Student: This site looks awkward. The target, a DUF5615 family PIN-like protein from Halobacteria, sets arginines, aspartates and glutamates beside greasy residues such as Ile63, Phe111 and Trp116. How does one surface satisfy both?
Tutor: It must pair charges where they sit and cover the greasy parts with matching side chains. Bear in mind that every structure and binding effect we discuss is a computational prediction, not a laboratory measurement.
Student: Here are the sequences, with residues counted straight along each chain.
Target: MARVQFLADEHIPGPFLTAVDSLGYEVLRVKDEFSEGTADRRLLEFGRETGRVVLTCDTRFTIVDNDIVTDHGGVIYADQAFLQTNPEDAANGIDRIATTMPADEIIENEFYLSDWV
Starting antibody, heavy then light chain: VH: EVHLVESGGGLVQPGRSLRLSCAASGFTFDGYRSHWVRQAPGKGLEWVSDINDETGDTGYADSVKGRFTVSRDNAKNSLYLQMNSLRGEDTAIYYCAKTLFVRDGGLIRKSEVWGQGTTVTVSS VL: DIQMTQSPILLSASVGDRVTITCRASQSVGKDLNWYQQRTNGSPRLLIYAARKLASGVPSRFSGSGSGTDFTLTINSLQPDDEADYYCQQSDRSYPWTFGAGTRLEIK

The predicted pose of the binder on its target:
């Protein structure tokens, strides 16, 4: 019943976040909540703790190093150039994931935004 | 599309050494971890060794620690298992496996590719 | 080392049945629990990882549940091709990783 919430890493463009916000989704920005250089594992843990899906342009965000965290709130990978040039289309992709998937099927899963645009 | 082929098995006397190879071919979407798993005749699966393809960190079953060494050669897209001081209880089919992440129906899912195995027999 | 105990050792069922296989770890493995299928003369096949996530290409009639020490593999609407040995495996952050002893599923 609760609307999906997001945590956007520092490489996610502002116009895209504005479009996501205009669709009624709450987005926290990593740069507003964390020190520069905070480890990806910590961001994944925070997403799990707070019920937020991580938005990132780093397609290896969860699969680096030994047994990367699988216990997260969900992760969406996006192409930065696409977010910059097509922010509204990208935001519609976010909305499609959020409305199509049950919440318990977003948690602990990883999505490629381009598959939903 | 990704295939793994094990080789290097055979009949060997106790105390001797063998080197198993696992060659990957085909297009690899994403590689993460590589494994050796063995199965003694009529028995269940036994994890032998693991290597993280990025960090090089390794793990071993207690029964093989100190005798077996897993390694990889990324240029040859190959995984190796050096088996020293072989014993009768090392007799088994040895499988290699590689973990991949693939795009499937709007999700990213784990996939594993397994070879058909190579037989090692340790007998006097 | 973490020991994995499977039950039952042998399971006999009919096409269309729903079956459940259980796996118990000697200490908590969180959600680091995988399920494998091995058909006669075949290589192992990953079915479920992270306790509940379907591996690519695995039909949705397979499902996994549990966390900590107690885990369940459920197969709904058995098919003839489901006749196989089934293994749980923990892949906790600490080595060594271990398999259960297996469950033989026979289809009547």
């Amino acid at each position: 019943m609760a609307r999906v919430q997001f945590l956007a890493d520092e490489h996610i463009p502002g116009p895209f976040l504005t479009a996501v916000d205009s669709l009624g989704y709450e987005v926290l920005r990593v740069k507003d909540e964390f020190s520069e250089g905070t480890a990806d594992r910590r961001l994944l843990e925070f997403g799990r703790e707070t019920g937020r899906v991580v938005l990132t342009c780093d397609t290896r965000f969860t699969i680096v190093d030994n047994d990367i965290v699988t216990d997260h709130g969900g992760v969406i990978y996006a192409d930065q150039a696409f977010l910059q040039t097509n922010p509204e289309d990208a935001a519609n992709g976010i909305d499609r994931i959020a409305t199509t998937m049950p919440a318990d099927e977003i948690i602990e899963n990883e999505f490629y935004l381009s598959d939903w645009v | 599309e990704v295939h793994l082929v094990e080789s290097g098995g055979g009949l060997v006397q106790p105390g001797r050494s063998l080197r198993l190879s696992c060659a990957a071919s085909g297009f690899t979407f994403d590689g993460y971890r590589s494994h050796w798993v063995r199965q003694a005749p009529g028995k269940g699966l036994e994890w032998v060794s693991d290597i993280n393809d990025e960090t090089g960190d390794t793990g071993y079953a207690d029964s093989v620690k100190g005798r077996f060494t897993v390694s990889r050669d990324n240029a040859k897209n190959s995984l190796y298992l050096q088996m020293n001081s072989l014993r009768g209880e090392d007799t088994a089919i040895y499988y290699c496996a590689k973990t991949l992440f693939v795009r499937d129906g709007g999700l990213i899912r784990k996939s594993e590719v397994w070879g058909q195995g190579t037989t090692v027999t340790v007998s006097s | 080392d973490i020991q994995m105990t499977q039950s039952p050792i042998l399971l006999s069922a009919s096409v269309g049945d729903r079956v459940t296989i259980t796996c118990r770890a000697s200490q908590s493995v969180g959600k680091d629990l995988n399920w494998y299928q091995q058909r006669t003369n075949g290589s192992p096949r990953l079915l479920i990882y992270a306790a509940r996530k379907l591996a690519s290409g695995v039909p949705s009639r397979f499902s996994g549940s549990g966390s900590g020490t107690d885990f369940t593999l459920t197969i709904n609407s058995l098919q003839p091709d489901d006749e196989a040995d089934y293994y749980c495996q923990q892949s906790d952050r600490s080595y060594p990783w271990t398999f259960g002893a297996g469950t033989r599923l026979e289809i009547k």
Student: The first candidate carries heavy Glu54Asp, in CDR-H2. What does Glu54 do?
Tutor: It forms a salt bridge with target Arg60. The mutation is predicted to be helpful, so Asp54 joins the parent sequence. Asp54 makes the same salt bridge, so the contacts don't explain the gain; a shorter acid may simply fit better.

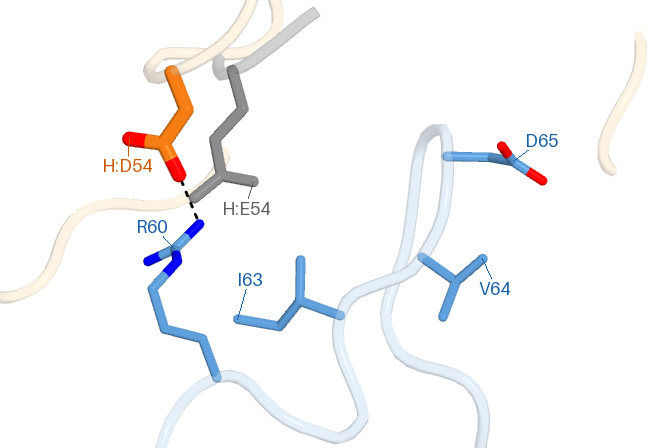
Heavy Glu54Asp near target Arg60, Ile63, Val64 and Asp65, with the old side chain gray, the new one orange and the target blue. Here and below, any dashes link polar atoms that lie close in one sampled model; the description keeps to bonds found in a majority of the models.

Student: Next is heavy Arg33Val, in CDR-H1. Arg33 packs on target Asn66 and its side chain hydrogen-bonds to that residue's backbone. Does losing the charge matter?
Tutor: Hardly: the mutation is predicted to be harmless, and the parent sequence stays as it is. Val33 still packs on Asn66. The hydrogen bond goes, but heavy Tyr32 and Asp54 now pack on Arg60, which may compensate.

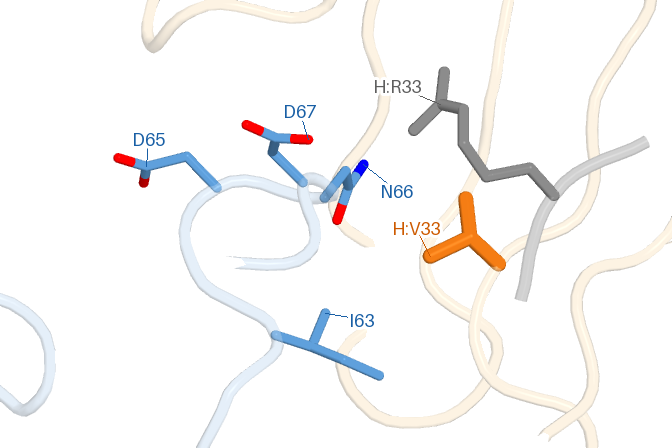
Heavy Arg33Val with target Ile63, Asp65, Asn66 and Asp67.

Student: What about heavy Gly106Trp, in CDR-H3? The glycine's backbone hydrogen-bonds to target Trp116.
Tutor: Predicted binding is far weaker, and the parent sequence is kept. The model can't place Trp106 with any certainty. Glycine has no side chain, so a large indole probably lacks room.

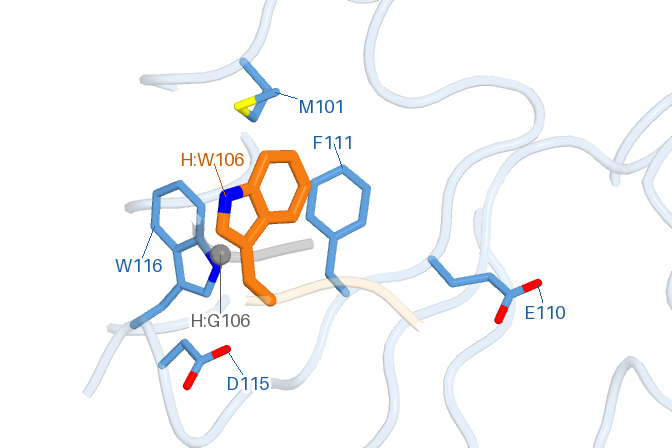
Heavy Gly106Trp with target Met101, Glu110, Phe111, Asp115 and Trp116.

Student: Now the light chain: Lys53Phe, in CDR-L2. What would be given up?
Tutor: Lys53 has a salt bridge with target Glu110, and its side chain hydrogen-bonds to the backbone of Glu108. Replacing it is predicted to weaken binding severely, so Lys53 stays. Phe53 has no dependable modelled position, and an uncharged ring can't pair with Glu110, a likely part of the cost.

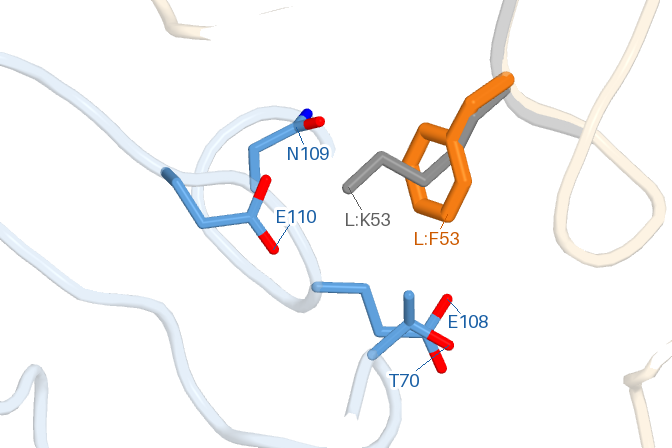
Light Lys53Phe, laid onto the earlier design's pose, with target Thr70, Glu108, Asn109 and Glu110.

Student: Heavy Phe101Met, in CDR-H3, swaps one greasy side chain for another. Phe101 packs on target Ile68 here.
Tutor: This candidate is predicted to bind more strongly, and Met101 enters the parent sequence. Met101 also packs on Ile68. Elsewhere, heavy Gly106 gains a backbone hydrogen bond with Tyr112, and light Lys53 packs on Thr70. Methionine's flexibility may help it settle against the isoleucine, though that is only an inference.

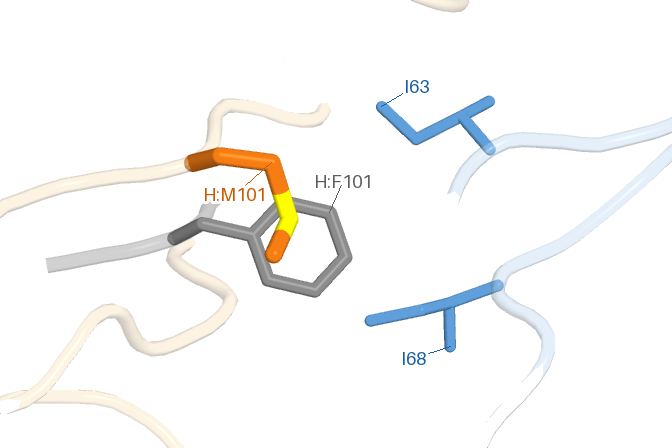
Heavy Phe101Met with target Ile63 and Ile68.

Student: Then heavy Tyr32Asp, in CDR-H1. Tyr32 packs on target Ile63 and hydrogen-bonds to Asp67.
Tutor: The mutation is predicted to be very harmful; the parent sequence keeps Tyr32. Asp32 makes only a faint contact with Ile68, and three contacts elsewhere vanish, including the salt bridge between heavy Asp54 and Arg60. A small, charged side chain is probably a poor substitute for an aromatic ring beside isoleucine.

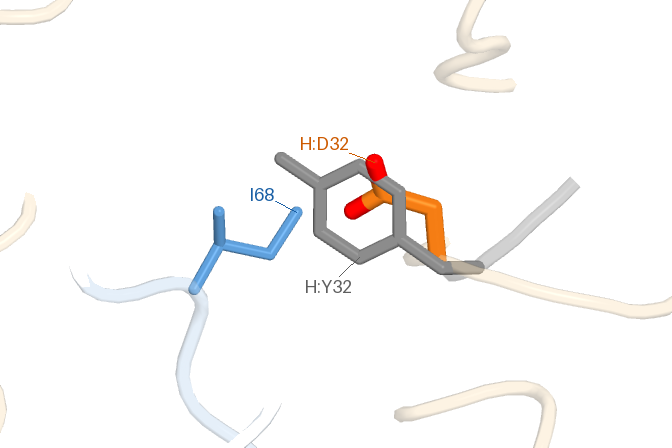
Heavy Tyr32Asp, with the old binder laid onto the new pose, and target Ile68.

Student: The next candidate has two mutations: heavy Asp54Gln, in CDR-H2, and light Asp92Leu, in CDR-L3. Asp54 holds the salt bridge with Arg60, while light Asp92 only grazes Asn66.
Tutor: Together they are predicted to weaken binding greatly, so neither is carried forward. Gln54 touches Arg60 and Asn66 only lightly, and Leu92 has no steady contact. Heavy Asn52 does gain a hydrogen bond to Asn66. Glutamine is neutral and can't replace the salt bridge, a plausible factor, but the pair was never separated.

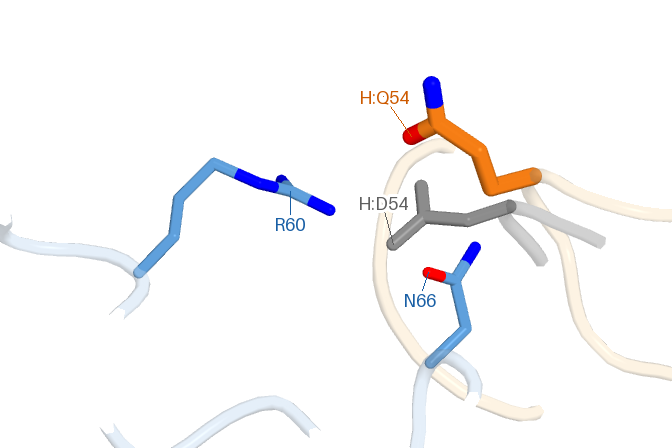
Heavy Asp54Gln, with the old binder laid onto the new pose, and target Arg60 and Asn66.

Student: Heavy Gly106Trp comes back, now alongside Asp54 and Met101. Gly106 has backbone hydrogen bonds with both Tyr112 and Trp116 of the target. Does the new background change the answer?
Tutor: No. Predicted binding is again far weaker, and Gly106 remains in the parent sequence. This time Trp106 does pack on Trp116, but neither backbone hydrogen bond remains, and light Lys53 loses its salt bridge with Glu110. Bulk again seems the likeliest problem.

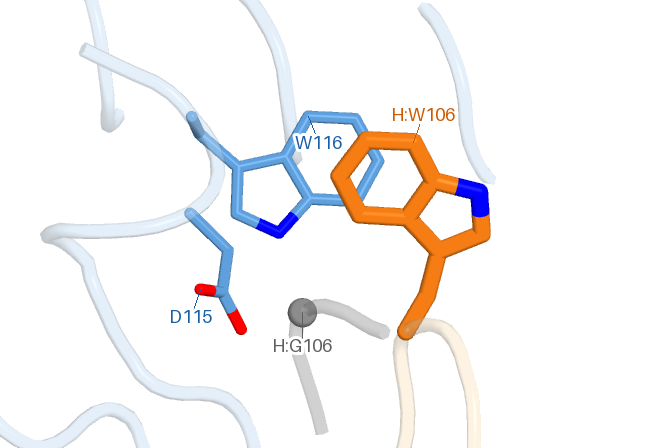
Heavy Gly106Trp in the newer parent sequence, with target Asp115 and Trp116.

Student: Another pair, both in CDR-H3: heavy Leu107Phe and Ile108Val. Leu107 packs on target Phe111; Ile108 packs on Tyr77, Glu110, Phe111 and Tyr112 and shares a backbone hydrogen bond with Glu110.
Tutor: The pair is predicted to be harmful, and the parent sequence is unchanged. Yet Phe107 touches more, adding Met101 and Asn109, and Val108 keeps all of isoleucine's contacts. Only the Gly106 hydrogen bond with Tyr112 is lost. The contacts don't settle the cause, nor which mutation is to blame.

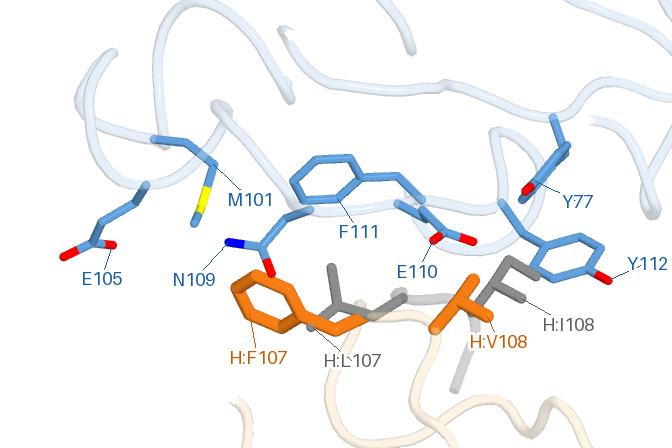
Heavy Leu107Phe and Ile108Val with target Tyr77, Met101, Glu105, Asn109, Glu110, Phe111 and Tyr112.

Student: Would a flexible, charged side chain fare differently in heavy Gly106Lys? The glycine still bonds through its backbone to Tyr112 and Trp116.
Tutor: It is predicted to weaken binding drastically too, so the glycine stays. Lys106 can't be placed reliably. Like tryptophan, lysine adds a long side chain where there was none, which probably disturbs the fit.

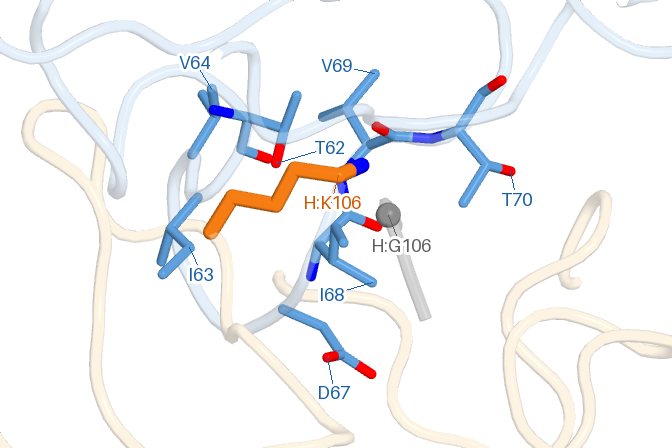
Heavy Gly106Lys, laid onto the earlier design's pose, with target Thr62, Ile63, Val64, Asp67, Ile68, Val69 and Thr70.

Student: Light Lys31Arg, in CDR-L1, keeps the charge. Lys31 has a salt bridge with target Glu108 but sits near Arg48, a like charge.
Tutor: Predicted binding is about the same, and the parent sequence keeps Lys31. Arg31 retains both the salt bridge and the awkward neighbor, and also packs on Asp71. The unchanged charge probably accounts for the neutral result.

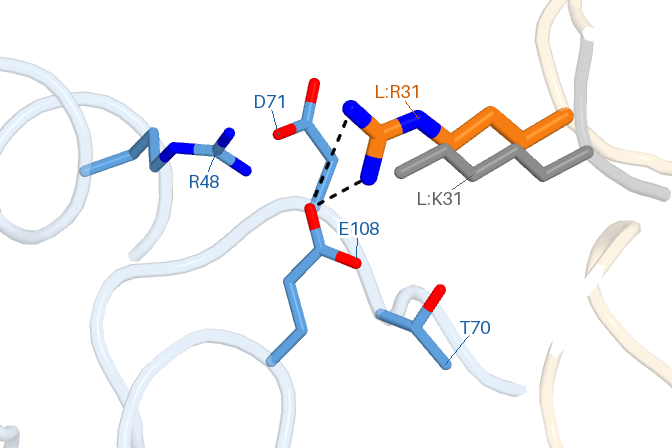
Light Lys31Arg with target Arg48, Thr70, Asp71 and Glu108.

Student: Back to CDR-H1 with heavy Arg33Lys. Arg33 now just packs on Asn66.
Tutor: This one is predicted to be harmless as well; Arg33 stays. Lys33 packs on Asn66 and its side chain hydrogen-bonds to that residue's backbone. Since valine was also tolerated, the position seems undemanding.

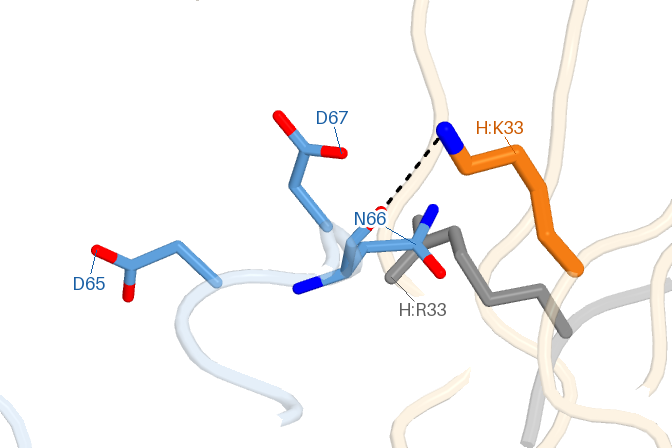
Heavy Arg33Lys with target Asp65, Asn66 and Asp67.

Student: And heavy Ile108Asn, on its own? Isoleucine's four packing partners and its backbone hydrogen bond are at stake.
Tutor: Predicted binding is much weaker, so Ile108 is retained. Asn108 keeps the backbone bond and even adds hydrogen bonds to Glu110 and Tyr112, but it no longer packs on Phe111. A polar side chain is probably costly in such greasy surroundings.

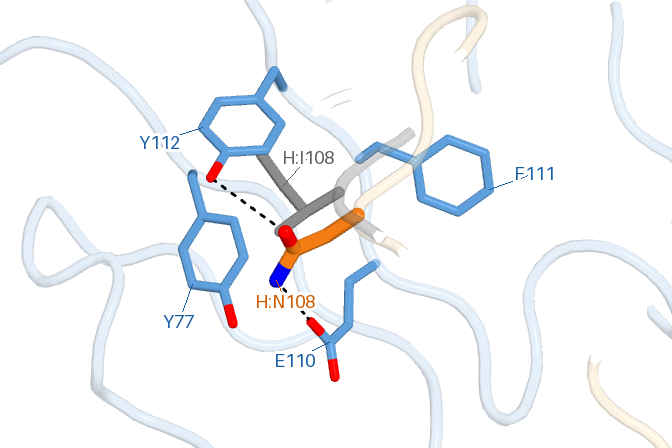
Heavy Ile108Asn with target Tyr77, Glu110, Phe111 and Tyr112.

Student: Heavy Leu107Met, also alone, replaces a leucine that packs on Phe111.
Tutor: No real change is predicted, and Leu107 stays. Met107 packs on Phe111 and Asn109. Both side chains are greasy and similar in size, which fits a neutral result.

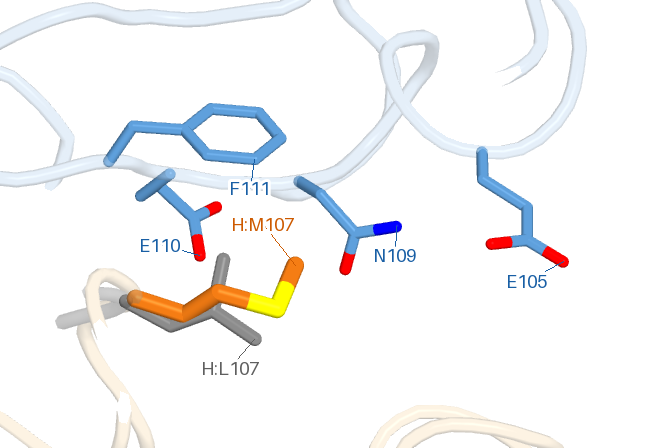
Heavy Leu107Met with target Glu105, Asn109, Glu110 and Phe111.

Student: Now heavy Gly31Pro, in CDR-H1, with heavy Arg103Thr, in CDR-H3. Gly31 makes a backbone hydrogen bond to Arg60; Arg103 packs on Tyr112 and has a salt bridge with Asp115.
Tutor: Together they are predicted to strengthen binding, and both join the parent sequence. Pro31 keeps its backbone bond, while Thr103 packs on Asp115 and hydrogen-bonds to it. Heavy Asp30 gains a salt bridge with Arg60, though light Lys53 loses its own with Glu110. The added charge pairing at Arg60 may help, but credit can't be divided between the two.

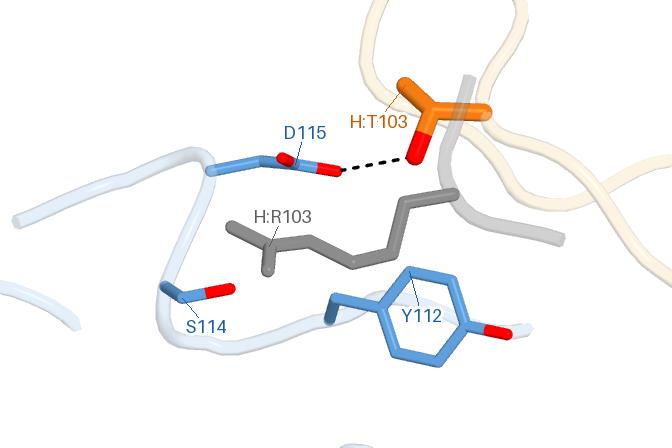
Heavy Arg103Thr with target Tyr112, Ser114 and Asp115.

Student: So where does the parent sequence end up?
Tutor: With heavy Pro31, Asp54, Met101 and Thr103, the best design overall. Its predicted binding is far stronger than the starting antibody's.
Final antibody, heavy then light chain: VH: EVHLVESGGGLVQPGRSLRLSCAASGFTFDPYRSHWVRQAPGKGLEWVSDINDDTGDTGYADSVKGRFTVSRDNAKNSLYLQMNSLRGEDTAIYYCAKTLMVTDGGLIRKSEVWGQGTTVTVSS VL: DIQMTQSPILLSASVGDRVTITCRASQSVGKDLNWYQQRTNGSPRLLIYAARKLASGVPSRFSGSGSGTDFTLTINSLQPDDEADYYCQQSDRSYPWTFGAGTRLEIK

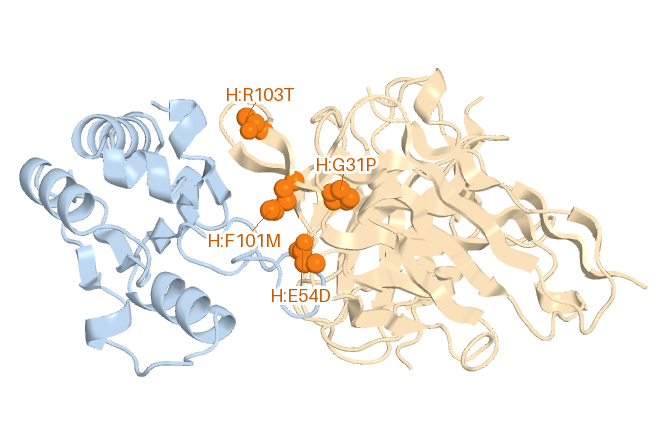
The whole final complex, target pale blue and binder pale orange, with side chains that differ from the start as orange spheres.

Student: What does this target want from a binder?
Tutor: The predictions favor acids facing Arg60: aspartate at heavy 54, with heavy Asp30 now assisting. Glutamine there looks risky, though it was only tried with a second mutation. Heavy 32 favors tyrosine over aspartate, and heavy 101 favors methionine over phenylalanine. Heavy 108 wants a greasy side chain, not asparagine. Heavy 107 accepts leucine or methionine; phenylalanine remains doubtful, having been tried only with Val108. Heavy 106 should stay glycine.
Student: And the light chain?
Tutor: Keep lysine at 53, near Glu108 and Glu110, rather than phenylalanine, and a positive charge at 31, where lysine and arginine do equally well. Heavy 33 tolerates arginine, lysine or valine. Pro31 and Thr103 on the heavy chain are favored as a pair; their separate worth is unknown.